The surface this binder covers is mostly helical, with a nonpolar patch bordered by acidic side chains on one side and lysine and histidine on the other. It belongs to an HPt domain-containing protein from Bacteroidota, and the 68-residue minibinder met it with strands, loops and a helix.

Target sequence: MEHYKHINVELLNEVVDGSKELIRDLAEMFFNQAPIFSLQLDELNSKKDFVALGKLAHKIKGSVSTLGMDKIASKMKELETIAKQGLDQEKYPELIQYFKTTSKDAMVELNDLLKRL

Starting binder: MIRFRYFKNGDDLYALAIFPSGRLLLLDSEGSVMLFDDEDVDDGDVEDLDDDEAEEFFREKFPRFFEQ

In silico complex, binder last:
């Protein structure tokens, strides 16, 4: 019955071969990492280090994908693609803000999921 | 049991976690876990590692992966 807006629970279970211990571990790692990612995205954008910004977006995409967060992964893929080319820089703040806001919503869902494990 | 391969890509250290199902997760030296993507090794300077130091490092950072 786990119906979430931001988390594909079926995919998350597939990622870890049904290991509830690893689901908890992945979620707790994300709780710790998401605020750090948010600060790093802002810093790299403000420094105009767009190669590094794209590399960070790639890393975030891979990380949120383990948790079944396909919408966040899609936005990070967009950021990765345009940042590595230095294109569409006016979009970077909105893509970063999307991550900051949506990752917080996803963490609320992750906490609920952890209670049901 | 999850199996591990360790490698560097440039200066960056990684562990590839290989699940019995065939699922591949990438673990990095900063504590992140990511779905493995072939693009993660396409950039060229991949060097396989088979030493105890890499294993000890990732066992300390990701203990539950090594307990599976």
């Amino acid at each position: 019955m786990e119906h979430y807006k931001h988390i594909n629970v079926e995919l998350l279970n597939e990622v870890v071969d049904g290991s509830k211990e690893l689901i908890r571990d992945l979620a707790e790692m994300f709780f710790n990492q998401a605020p750090i990612f948010s600060l790093q995205l802002d810093e790299l954008n403000s420094k105009k280090d767009f190669v590094a910004l794209g590399k960070l977006a790639h890393k975030i995409k891979g990380s949120v994908s383990t948790l079944g967060m396909d919408k966040i992964a899609s936005k990070m893929k967009e950021l990765e693609t345009i940042a590595k080319q230095g294109l569409d820089q006016e979009k970077y703040p909105e893509l970063i803000q999307y991550f900051k806001t949506t990752s917080k919503d996803a963490m609320v869902e992750l906490n609920d999921l952890l209670k049901r494990l | 049991m999850i199996r591990f391969r360790y490698f560097k890509n440039g200066d960056d250290l990684y562990a590839l976690a290989i699940f019995p199902s065939g699922r591949l997760l990438l673990l990095d030296s900063e504590g992140s876990v990511m779905l493995f993507d072939d693009e993660d090794v396409d950039d060229g300077d991949v060097e396989d590692l088979d030493d105890d130091e890499a294993e000890e490092f990732f066992r300390e950072k990701f203990p539950r992966f090594f307990e599976q």

Nothing here was measured: both the structures and the outcomes are computer predictions. Each variant made one replacement in the binder and was compared with its parent, the best design up to that point.

## Variant 1: F19R

F19, on the binder's second strand, rested against target V16, D17 and L22. With arginine there, predicted affinity was far lower. R19 formed a salt bridge with target D17 and a hydrogen bond to the V15 backbone, but these apparently could not make up for the lost nonpolar contact with V16 and L22.

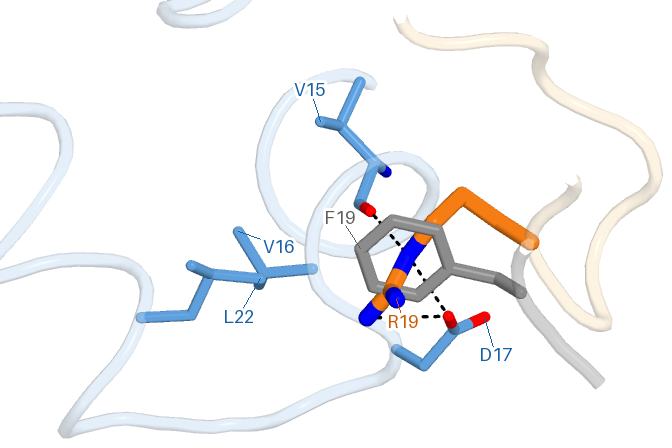
F19R, with the old side chain in gray, the new one in orange, and target V15, V16, D17 and L22 in blue. Dashes in these pictures mark polar contacts in a single prediction; a bond that most other predictions lack is treated as absent in the text.

## Variant 2: F19H

Histidine was next to replace the phenyl ring lying against target V16, D17 and L22. Predicted affinity again came out far lower. H19 touched only D17, and binder S21 lost its hydrogen bonds to that residue. A smaller, more polar ring seems a poor fit for this greasy spot.

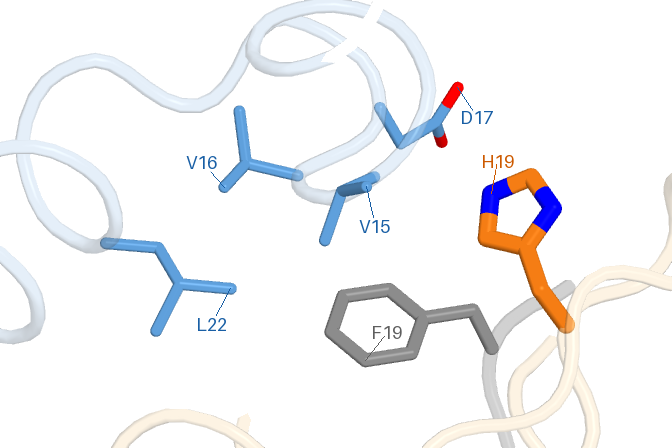
F19H beside target V15, V16, D17 and L22.

## Variant 3: R23N

On the third strand, R23 leaned on target V15 and was replaced by asparagine. Predicted affinity was higher, and this variant became the parent. N23 hydrogen-bonded to target D17 and the backbone of E14, suggesting that a short amide has the reach this polar edge needs.

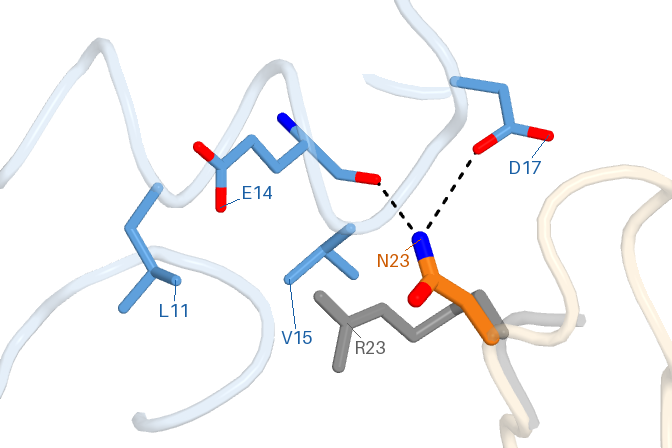
R23N near target L11, E14, V15 and D17.

## Variant 4: E39Q

The binder's loop residue E39 sat near another negative charge, target E80. Swapping it for glutamine left predicted affinity about the same, so the parent stayed. Q39 removed the pairing of like charges and touched target H58, so any repulsion may have cost little.

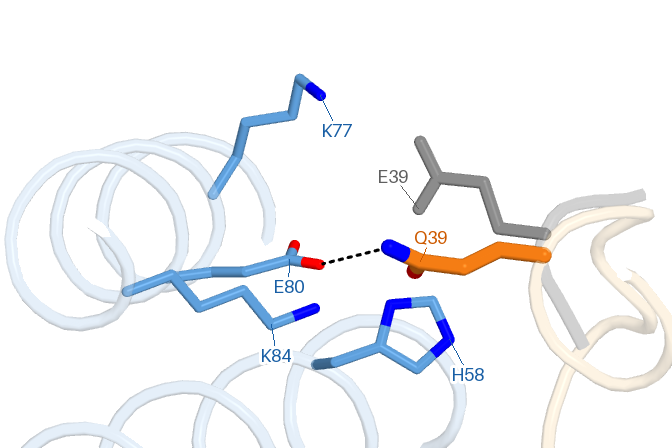
E39Q with target H58, K77, E80 and K84.

## Variant 5: V33I

V33, on the fourth strand, contacted target L26 and M29. Isoleucine, one carbon larger, gave higher predicted affinity and was carried forward.

I33 kept both contacts, reached target D25 and made a backbone hydrogen bond to target S63. Elsewhere, binder E30 and F65 gained contacts while binder D37 and F62 lost some. Fuller packing of the nonpolar patch is a plausible reason for the gain.

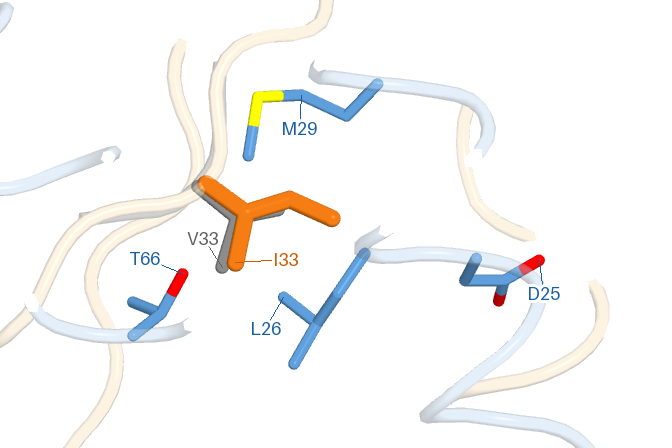
V33I against target D25, L26, M29 and T66.

## Variant 6: I33A

The new I33, lying across target D25, L26 and M29, was cut back to alanine. Predicted affinity was lower. A33 only grazed the target, and the backbone bond to target S63 was gone. The order of alanine, valine and isoleucine suggests that nonpolar bulk helps here.

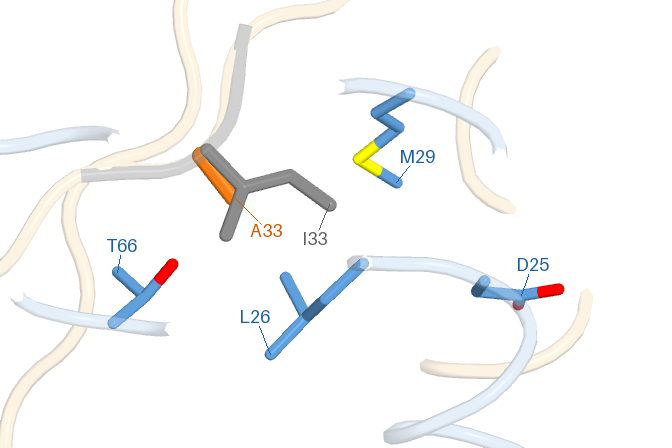
I33A against target D25, L26, M29 and T66.

## Variant 7: M34S

Next along the strand, M34 stretched over target K59, G62 and S63. Serine made no real difference to predicted affinity and was not kept. S34 retained only the G62 contact, while binder S32 switched its hydrogen bonding from target Q33 and K59 to S63. Either the methionine added little or the rearrangement compensated.

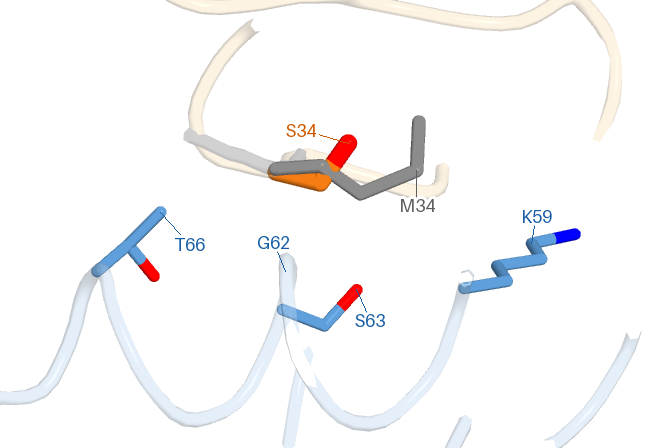
M34S beside target K59, G62, S63 and T66.

## Variant 8: L25Y

Tyrosine replaced L25, a third-strand residue that touched target V15. The result was far lower predicted affinity. Y25 contacted target V15, L22 and T66 and bonded to the V15 backbone. However, binder F19 lost target V16 and D17, and binder S21 lost its backbone bond to D17. The large ring probably gained its contacts by displacing its neighbors.

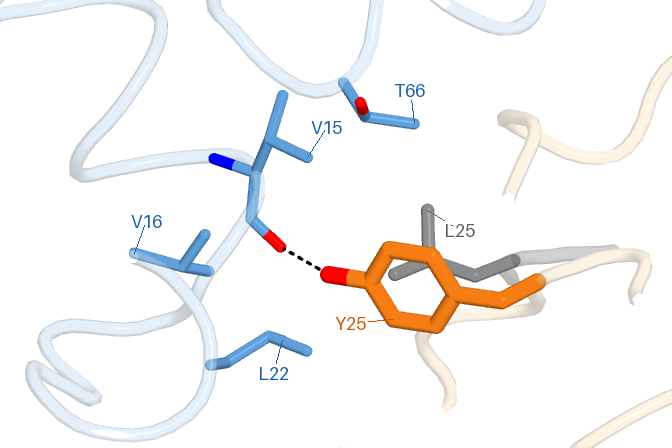
L25Y among target V15, V16, L22 and T66.

## Variant 9: E39I

In this parent, E39 lay against target H58, still close to target E80. Predicted affinity was lower with isoleucine in its place. I39 found no lasting partner, and target H58 lost contact with binder D37 while gaining some with binder D40. Since glutamine had been tolerated, the loop may need polarity more than charge.

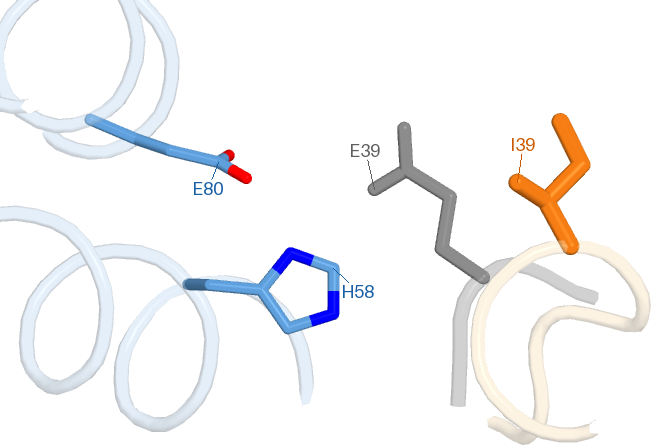
E39I near target H58 and E80.

## Variant 10: R64Y

From the binder's second helix, R64 touched target E21 and formed salt bridges with D25 and E28. Replacing it with tyrosine sent predicted affinity far lower. Y64 merely rested on target D25, and the likely cost was the loss of a positive charge facing this acidic stretch.

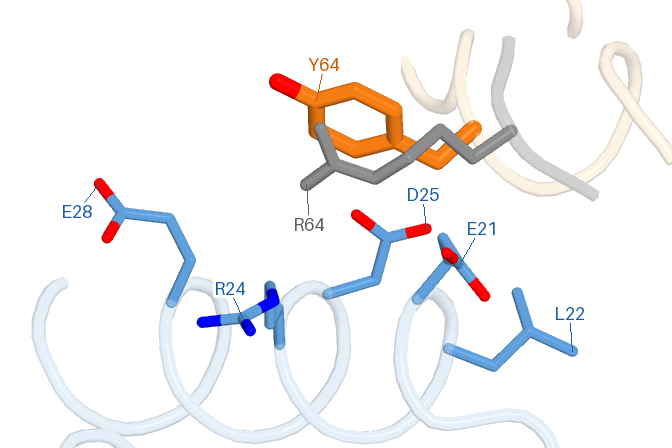
R64Y facing target E21, L22, R24, D25 and E28.

## Variant 11: I2L

Near the binder's N terminus, I2 just brushed target L22 and was changed to leucine. Predicted affinity held about level, and the parent was retained. L2 made the same glancing contact, as might be expected at the fringe of an interface.

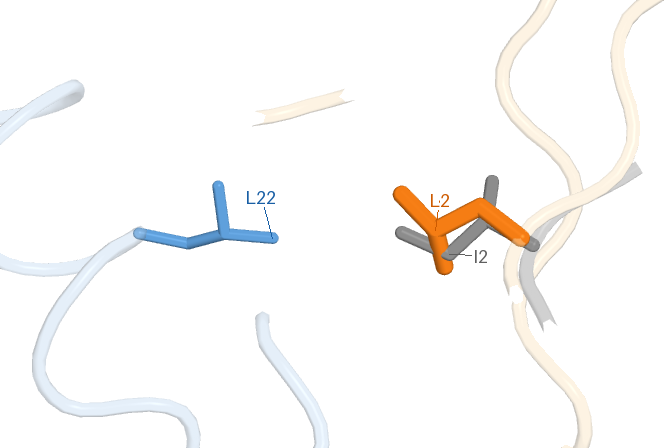
I2L near target L22.

## Variant 12: N23W

N23, hydrogen-bonded to target D17 and the E14 backbone, was exchanged for tryptophan. This variant had lower predicted affinity. W23 spread over target L11, E14 and V15, but the asparagine's bonds vanished, and binder F19 and S21 both let go of target D17. The polar network seems to have been worth more than the added surface.

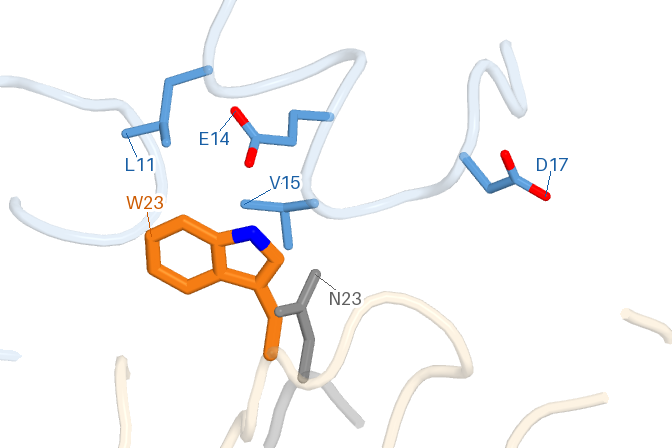
N23W with target L11, E14, V15 and D17.

## Variant 13: I2V

I2, with its faint contact to target L22, was shortened to valine. Predicted affinity was essentially unchanged, and the replacement was set aside. V2 had no consistent contact with the target, another sign that this position contributed little.

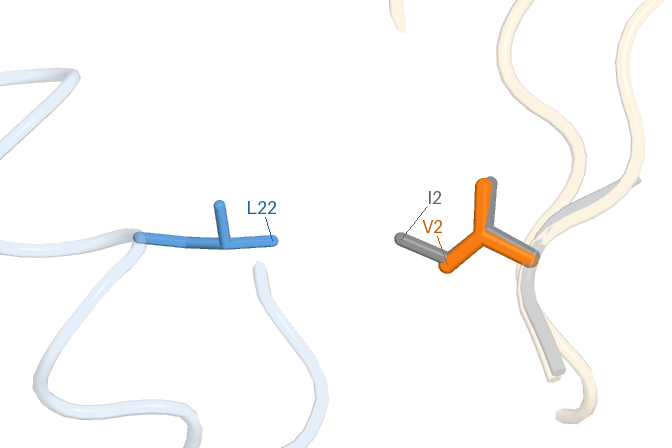
I2V near target L22.

## Variant 14: Q68K

The binder's last residue, Q68, hydrogen-bonded to target S19 and lay against L22. Lysine lowered the predicted affinity. K68 only skimmed S19, so losing the amide's bond and the L22 contact probably outweighed any attraction to nearby acidic residues.

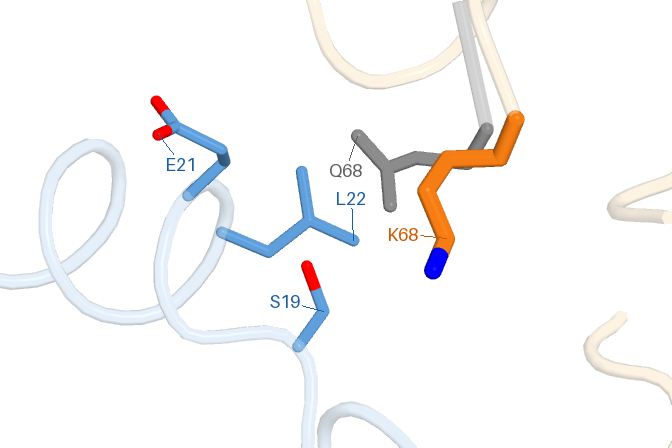
Q68K beside target S19, E21 and L22.

## Variant 15: D40Y

The loop residue D40, which hydrogen-bonded to target H58, became tyrosine. Predicted affinity came out higher, making this the new parent. Y40 settled against H58, and binder D37 now supplied a hydrogen bond to it. Giving the histidine both an aromatic neighbor and a polar partner may explain the gain, which came even though binder I33 lost target D25 and binder L35 lost target V15.

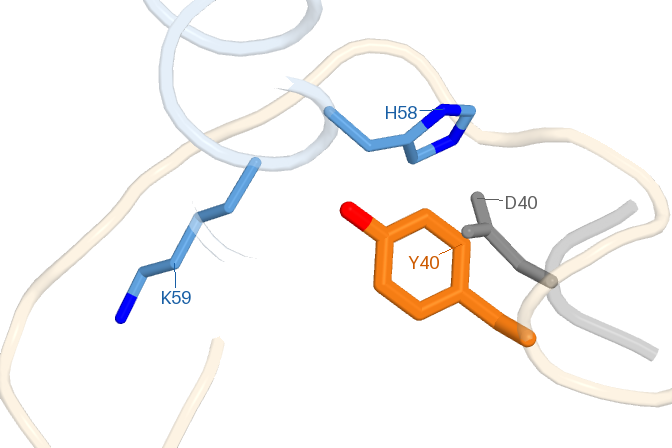
D40Y with target H58 and K59.

## Variant 16: S32K

S32, on the fourth strand, made hydrogen bonds to target Q33 and K59. A lysine here left predicted affinity far lower. K32 lay along target Q33, F37 and K59 without those bonds, and binder E30 lost its salt bridge to K59. A positive charge beside the target's lysine probably upset the pairing there.

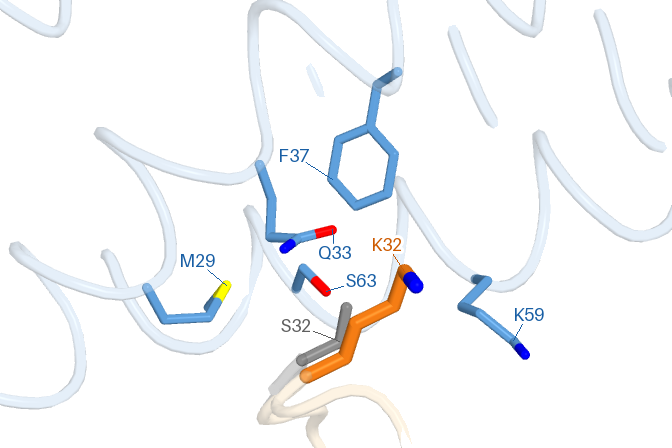
S32K among target M29, Q33, F37, K59 and S63.

## Variant 17: L25Q

Glutamine took the place of L25 and its nonpolar contact with target V15. Predicted affinity was lower than the parent's. Q25 bonded to the V15 backbone, while binder N23 lost its own bond to that backbone. The replacement seems to have given up packing only to compete with a neighbor.

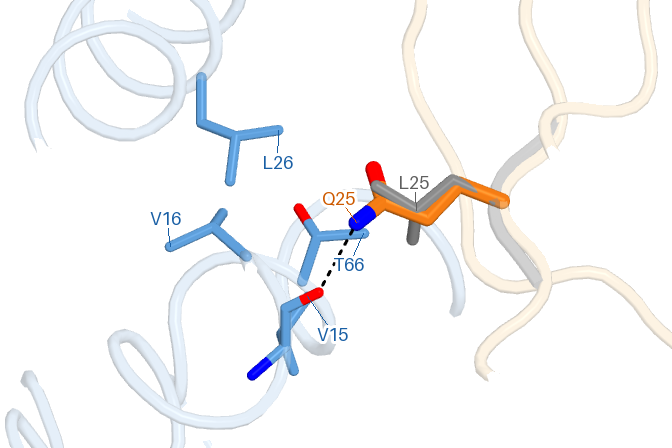
L25Q near target V15, V16, L26 and T66.

## Variant 18: L25Y

L25, still touching target V15, was again replaced by tyrosine, now in the parent carrying Y40. Predicted affinity was lower, though by less than in variant 8. Y25 once more reached target V15, L22 and T66, and binder F19 and S21 suffered the same losses, which points to the same crowding.

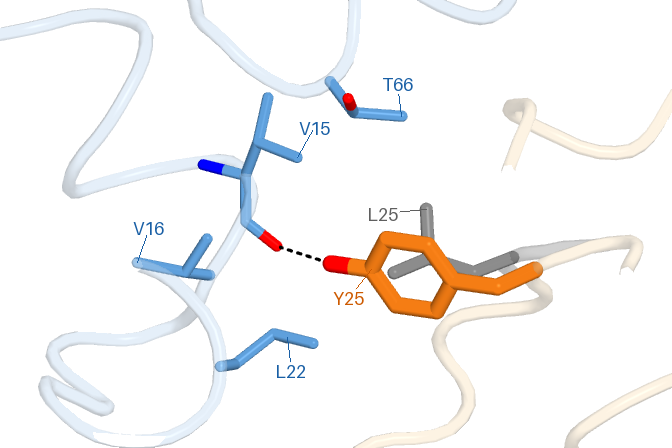
L25Y among target V15, V16, L22 and T66.

## The final design

The best design overall was variant 15, carrying R23N+V33I+D40Y. Its predicted affinity was far higher than that of the starting binder, and its interface was modelled with confidence.

Final binder: MIRFRYFKNGDDLYALAIFPSGNLLLLDSEGSIMLFDDEYVDDGDVEDLDDDEAEEFFREKFPRFFEQ

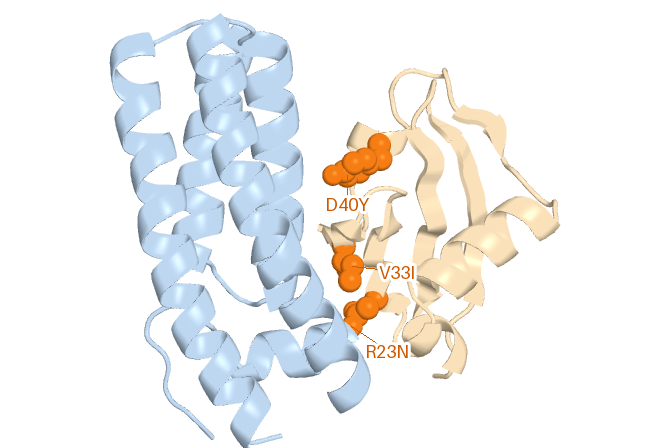
The final complex, with the target in pale blue, the binder in pale orange and the side chains of R23N+V33I+D40Y as orange spheres.

## What this target wants

The predictions favor nonpolar side chains of well-matched size at the center: phenylalanine at binder position 19 against target V16 and L22, leucine at 25 against target V15, and isoleucine at 33 against target L26 and M29. Beside them, binder L35 made a backbone hydrogen bond to target G62, though it was never varied.

Around that center, they favor complementary polar groups. Binder S21 and N23 held target D17, binder D28, E30 and S32 surrounded target K59, binder R64 paired with target D25 and E28, and binder Q68 reached target S19. Near target H58, the preference is for tyrosine at binder position 40 and a polar residue at 39. Binder positions 2 and 34 tolerated the replacements tried.

The predictions argue against polar residues at binder position 19, tyrosine or glutamine at 25, tryptophan at 23, alanine at 33, isoleucine at 39, lysine at 32 or 68, and giving up the arginine at 64. Several of these touched more of the target while their neighbors lost contacts, so a replacement is best judged by what it does to the whole interface.